Biochemist: The target is mitochondrial monothiol glutaredoxin-5 from Dikarya: MSAVFRQSLGLLRSAPARGSLLCNPTRACFTPTYTSLTRLLSTEARAKIDSAVKSNPLVIFMKGTPDMPMCGFSRAVIQVMQVQGVKPELLKTFNCLEDQELREGIKEYSDWPTIPQVYVDGEFVGGCDIVINMHQSGELEDLLEKNGLLLPLNEEAAKAQA

The starting minibinder is: SLEREARELIEELKRLLKTAKPKDRKMIEVQIKMLEKNLKIFKEKRAEFYRAMEERASEEEIMRRMNEAEQAALKLMRWMEMSRRLIKMVRAQ

Folding the sequences together gives this model.
Amino acid sequence: MSAVFRQSLGLLRSAPARGSLLCNPTRACFTPTYTSLTRLLSTEARAKIDSAVKSNPLVIFMKGTPDMPMCGFSRAVIQVMQVQGVKPELLKTFNCLEDQELREGIKEYSDWPTIPQVYVDGEFVGGCDIVINMHQSGELEDLLEKNGLLLPLNEEAAKAQA
Amino acid sequence: SLEREARELIEELKRLLKTAKPKDRKMIEVQIKMLEKNLKIFKEKRAEFYRAMEERASEEEIMRRMNEAEQAALKLMRWMEMSRRLIKMVRAQ
Repeated sequence: MSAVFRQSLGLLRSAPARGSLLCNPTRACFTPTYTSLTRLLSTEARAKIDSAVKSNPLVIFMKGTPDMPMCGFSRAVIQVMQVQGVKPELLKTFNCLEDQELREGIKEYSDWPTIPQVYVDGEFVGGCDIVINMHQSGELEDLLEKNGLLLPLNEEAAKAQA
Repeated sequence: SLEREARELIEELKRLLKTAKPKDRKMIEVQIKMLEKNLKIFKEKRAEFYRAMEERASEEEIMRRMNEAEQAALKLMRWMEMSRRLIKMVRAQ
């Protein structure tokens, strides 16, 4: 019979030892990892990102470009916007593969761990899965229409024929 | 008819799906799903309207059913338009 049941619960309690109580290694003065401290977004980087999302009615932070998406999630978000009929001149994108500070900064700015990230009228909308769900529910169309982002039907049909 | 056009478009998307690159399959599947859903809703609302007419329901009920069928038709048409855009984008690659 394997004694794999050696208890993770049968902790050897350490009786408080006199003279070592202040900083017990096993009860650990845990310090935050340096990794989490070094990932804080600088005031300048935050201001740049904030300006970009507030200056443009639709902003997408993606891997690659609309013509050459470098991941399937970024491709799907771009395809959704194009299928919806977003005016091409209003589709502002930033390629996070070109700028590591931007790539890490946008994750902290939005408190969202992945790319792509979509912003409408300065407000974070979501990543790929959220955008696809909004597309299916009709919420995305309502949001885009409310913000004047959609092409009229006639213009889209004319471009498709050319 | 709108129903025929929707069925033809669904079949066109299904054919496109068979030859599509992996990166395009998700969006094609989404559009097929939404066309089928909205076509079903349109057919149900249209049937309710025709039934209200046949059963000589009140004018208020007939108008309500007609409006519901019209809204379902408009939604189906929008999904058809978006699906046609996707077909063009996938084929242009």

All structures and binding outcomes here are computed, not measured.

The first step changes the binder from M to I at position 89. What happens?

Structural biologist: M89 rests against target Q82 and V83. The mutation is predicted to be helpful and enters the parent sequence. Isoleucine retains only Q82, so contacts alone don't explain the gain.

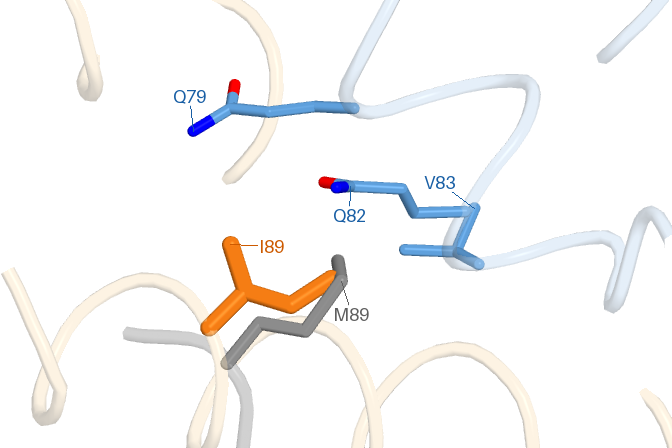
M to I at position 89 near target Q79, Q82 and V83, with the old side chain gray, the new orange and target residues blue. Here and below, any dashes link polar atoms that lie close in one sampled model; the discussion ignores those that don't recur across predictions.

Biochemist: What about K to E at 23 with M to R at 82?

Structural biologist: K23 touches target R75, and M82 meets target V83, Q84 and H135. The pair is predicted to be harmless, but isn't kept. Arginine forms a salt bridge with target E141, perhaps offsetting lost packing against Q84 and H135.

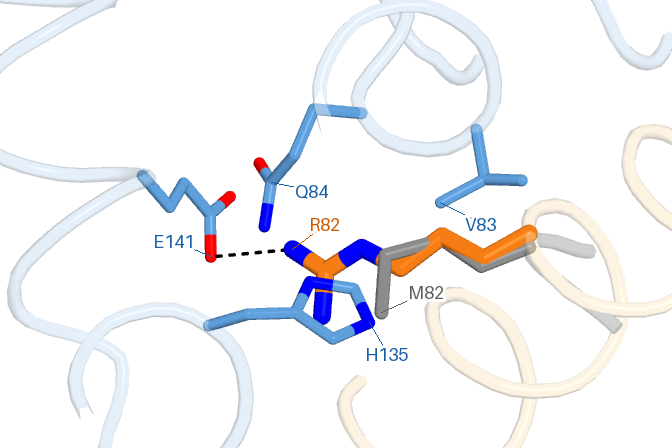
M to R at 82, with target V83, Q84, H135 and E141.

Biochemist: Next come M to F at 27, R to L at 78, R to I at 85 and V to L at 90.

Structural biologist: On the target, M27 contacts A76, Q79 and V80, the arginines hydrogen-bond to backbone around Q84, R78 pairs with E141, and V90 grazes Q79. The variant underperforms badly in silico and is dropped. No reliable placement emerges; lost polar bonds or phenylalanine's bulk might be responsible.

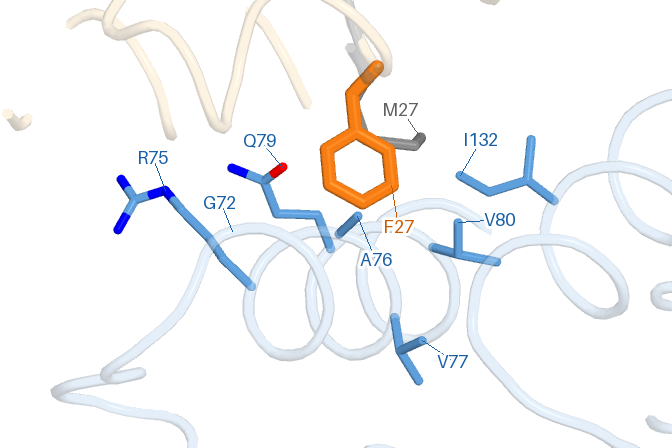
M to F at 27, overlaid on the earlier pose near target A76, Q79 and V80.

Biochemist: And V to I at 30 with M to N at 34?

Structural biologist: Both old residues lean on target Q136. This design is predicted to bind more tightly and becomes the parent sequence. The binder shifts, isoleucine also reaches target H135, and asparagine hydrogen-bonds to Q136's backbone. Either could improve the fit.

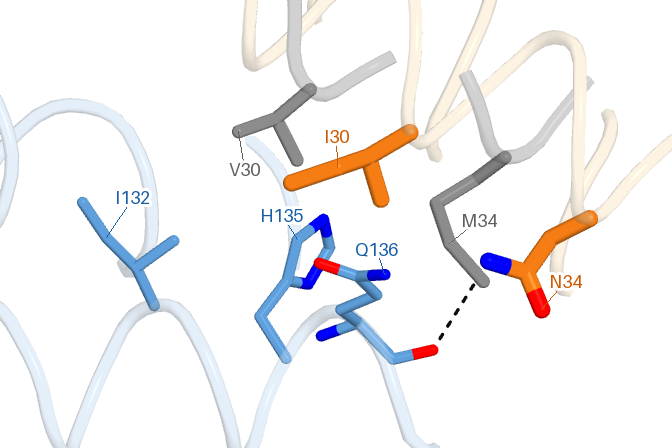
V to I at 30 and M to N at 34, with target I132, H135 and Q136.

Biochemist: How does Q to S at 93 fare?

Structural biologist: Q93 hydrogen-bonds to target R75. The mutation is predicted to be harmless, and the parent sequence stands. Serine finds no lasting partner, suggesting that bond is dispensable.

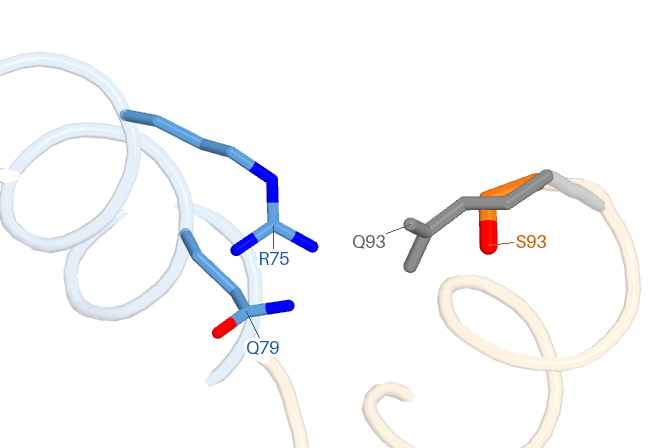
Q to S at 93, with target R75 and Q79.

Biochemist: Then L to E at 2, Q to N at 31, M to I at 66 and E to V at 70?

Structural biologist: L2 touches target Q161, Q31 hydrogen-bonds to target H135, E70 meets target A162, and M66 has no stable target partner. The set is predicted to be harmful and is discarded. Valine contacts target K159, while the shorter asparagine loses the H135 bond, one possible cause.

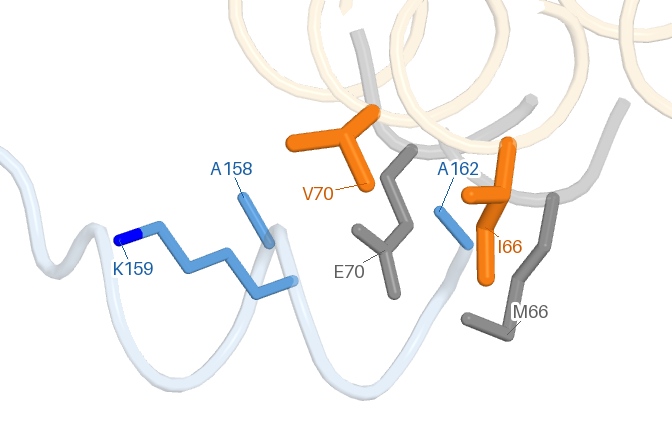
E to V at 70 and M to I at 66, with target A158, K159 and A162.

Biochemist: What does L to I at 74 do?

Structural biologist: L74 lies against target L153, E155 and A158. Predicted binding is about unchanged, so leucine stays. Isoleucine only brushes L153, suggesting that packing matters little here.

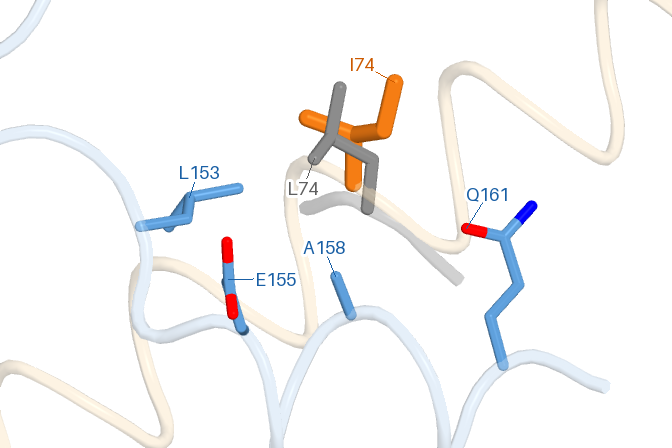
L to I at 74, with target L153, E155 and A158.

Biochemist: And F to M at 42 with M to V at 77?

Structural biologist: F42 makes no consistent target contact; M77 touches target A157 and A158. The pair outperforms in silico and is carried forward. Neither new residue steadily engages the target, but binder E81 now meets target L153, so the benefit may be indirect.

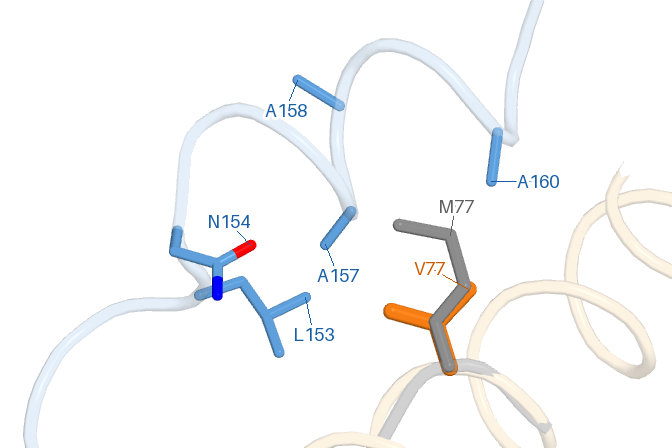
M to V at 77, with target L153, A157 and A158.

Biochemist: The next step combines K to R at 23 and 26, N to E at 67 and L to I at 74.

Structural biologist: K23 touches target R75, K26 skims target I132 and Q136, L74 now just grazes target L153, and N67 lacks a steady target partner. The combination is predicted to bind more tightly and is adopted. R26 lies against target I132 and hydrogen-bonds to N133, while I74 meets target E155 and K159. Since isoleucine alone was neutral earlier, R26's reach is a plausible contributor, though nothing isolates it.

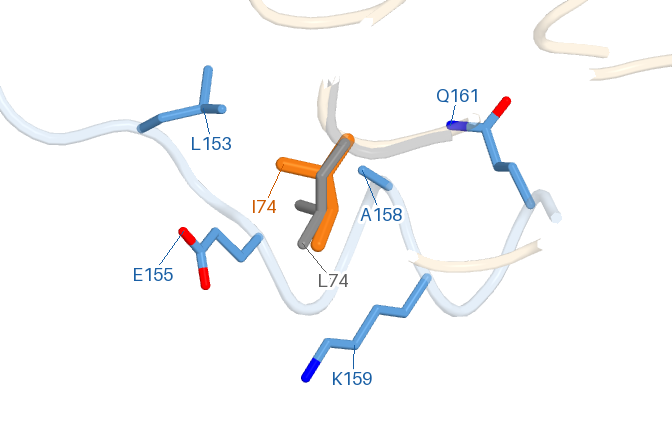
L to I at 74, with target L153, E155 and K159.

Biochemist: What about R to K at 78 with R to M at 85?

Structural biologist: R78 forms salt bridges with target E141 and E155; R85 hydrogen-bonds to the backbone of target V83 and Q84. The variant is predicted to bind more weakly, so both arginines stay. Lysine still pairs with target E141 and adds E145, but methionine's side chain cannot donate those backbone bonds, which may explain the loss.

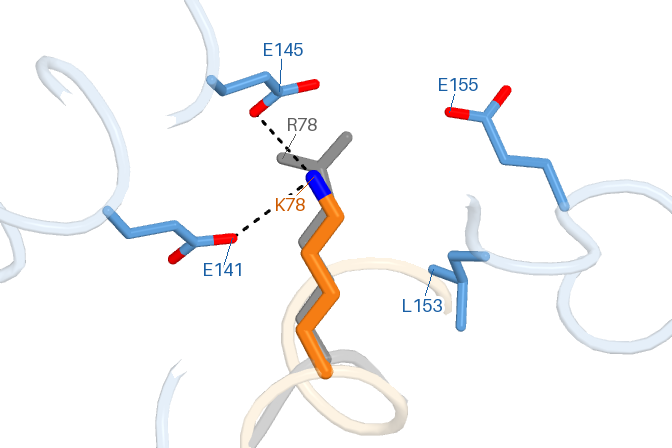
R to K at 78, with target E141, E145, L153 and E155.

Biochemist: And I to V at 30 with I to E at 74?

Structural biologist: I30 contacts target H135 and Q136, and I74 target E155 and K159. This step is predicted to be very harmful and is rejected. The binder shifts, valine loses H135, and glutamate meets target L11 instead. Reduced packing or repulsion from E155 could contribute.

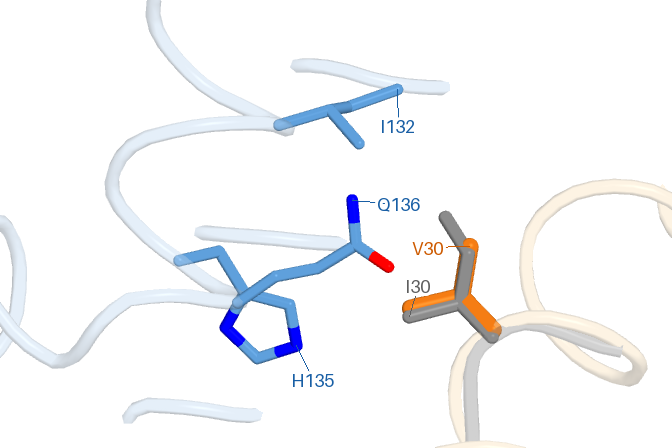
I to V at 30 near target H135 and Q136, with the old binder overlaid on the new pose.

Biochemist: How about N to R at 34 with M to K at 66?

Structural biologist: N34 bonds to target Q136's backbone, while M66 holds no steady target contact. The pair is neutral in silico and isn't retained. Arginine bonds to target S137's backbone instead, possibly an even trade.

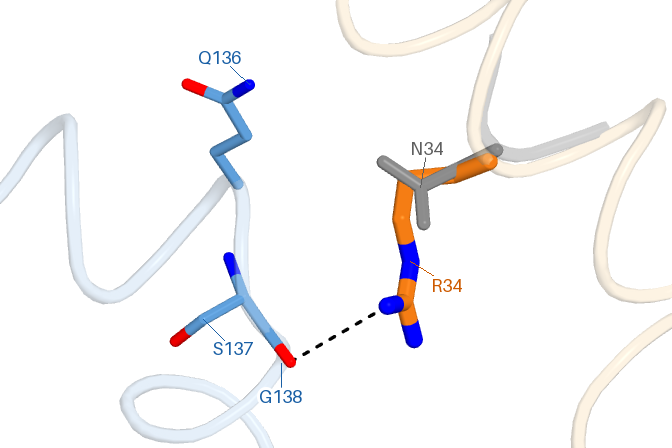
N to R at 34, with target Q136, S137 and G138.

Biochemist: And L to A at 2?

Structural biologist: L2 touches target Q161 and hydrogen-bonds to it through its own backbone. The mutation is predicted to be harmless; the parent sequence stands. Alanine keeps the touch without the bond, which appears unimportant.

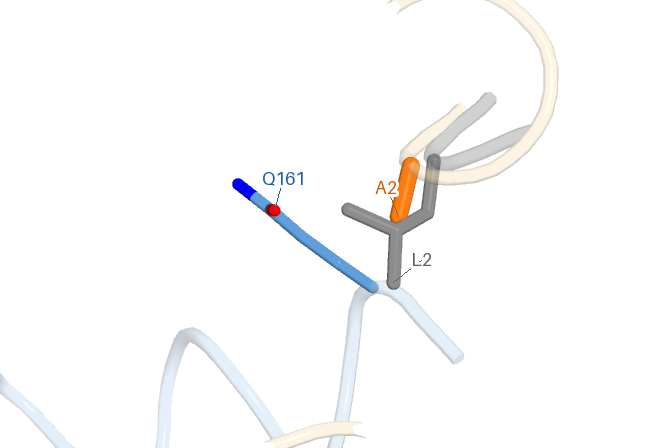
L to A at 2, with target Q161.

Biochemist: What follows from D to E at 24 with A to L at 73?

Structural biologist: D24 hydrogen-bonds to target Q79, and A73 sits against target A162. The pair underperforms in silico and is set aside. Glutamate loses the bond and leucine merely skims target A158, so either larger side chain may fit poorly.

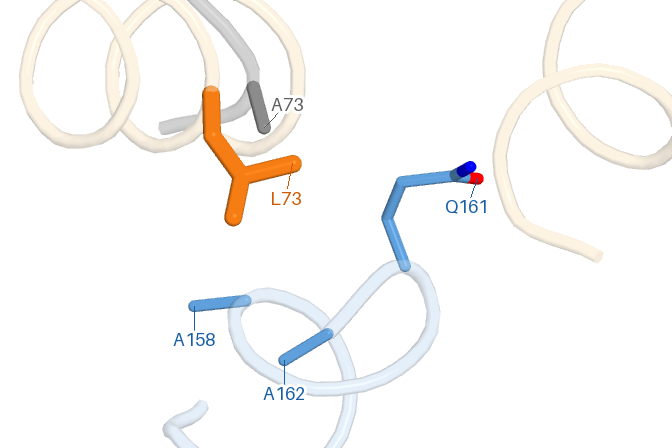
A to L at 73, with target A158, Q161 and A162.

Biochemist: And A to L at 73 with W to Y at 79?

Structural biologist: A73 meets target A162, and W79 rests on target H135. Weaker binding is predicted, so neither mutation is kept. Leucine retains A162, and tyrosine hydrogen-bonds to target E141. However, binder positions 30, 31 and 79 all lose H135, a plausible cost, though leucine may share the blame.

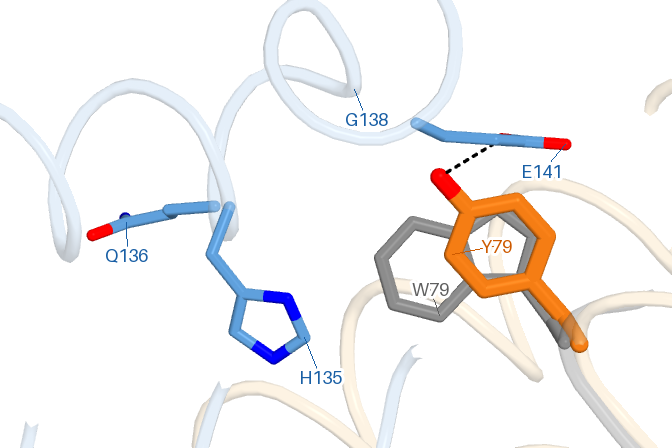
W to Y at 79, with target H135, Q136 and E141.

Biochemist: What about R to E at 23, Q to L at 31, N to M at 34 and I to M at 89?

Structural biologist: R23 touches target R75 and I89 target Q82; Q31 and N34 hydrogen-bond to target H135 and Q136's backbone, respectively. The variant is predicted to bind far more weakly and is dropped. Positions 23 and 89 keep their partners, but the nonpolar replacements at 31 and 34 lose their bonds, probably contributing to the decline.

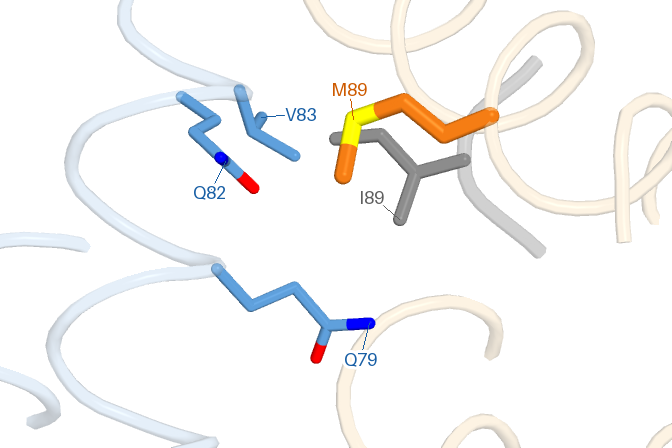
I to M at 89, with target Q79, Q82 and V83.

Biochemist: Which design is best overall?

Structural biologist: The parent sequence from step nine, which also carries steps one, four and eight, far outperforms the start in silico: SLEREARELIEELKRLLKTAKPRDRRMIEIQIKNLEKNLKIMKEKRAEFYRAMEERASEEEIMRRMEEAEQAAIKLVRWMEMSRRLIKIVRAQ

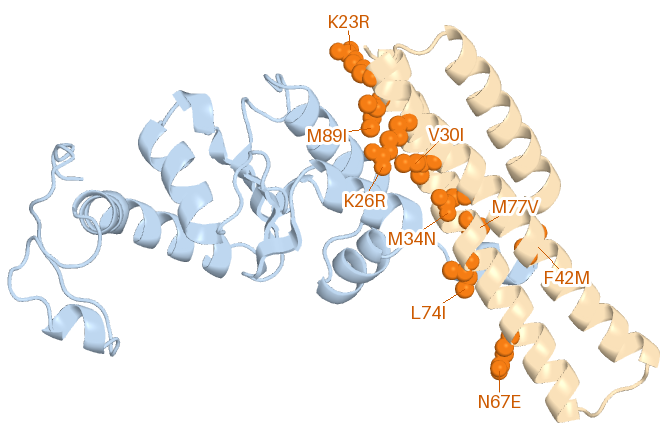
The final complex, with the target pale blue, the binder pale orange and side chains differing from the start as orange spheres.

Biochemist: So what does this target want from a binder?

Structural biologist: The predictions favor hydrophobic packing around target V83 and H135, supplied by binder M27, I30, W79, M82 and L86, with I89 against target Q82. They also favor hydrogen-bonding side chains at binder positions 24, 26, 31 and 34, arginine at 78 facing the target's glutamates, and arginine at 85 reaching its backbone.

They argue against losing contact with target H135, making those polar positions nonpolar, or placing glutamate at binder position 74 or leucine at 73. Most of these lessons come from combined mutations, so individual contributions remain inferences.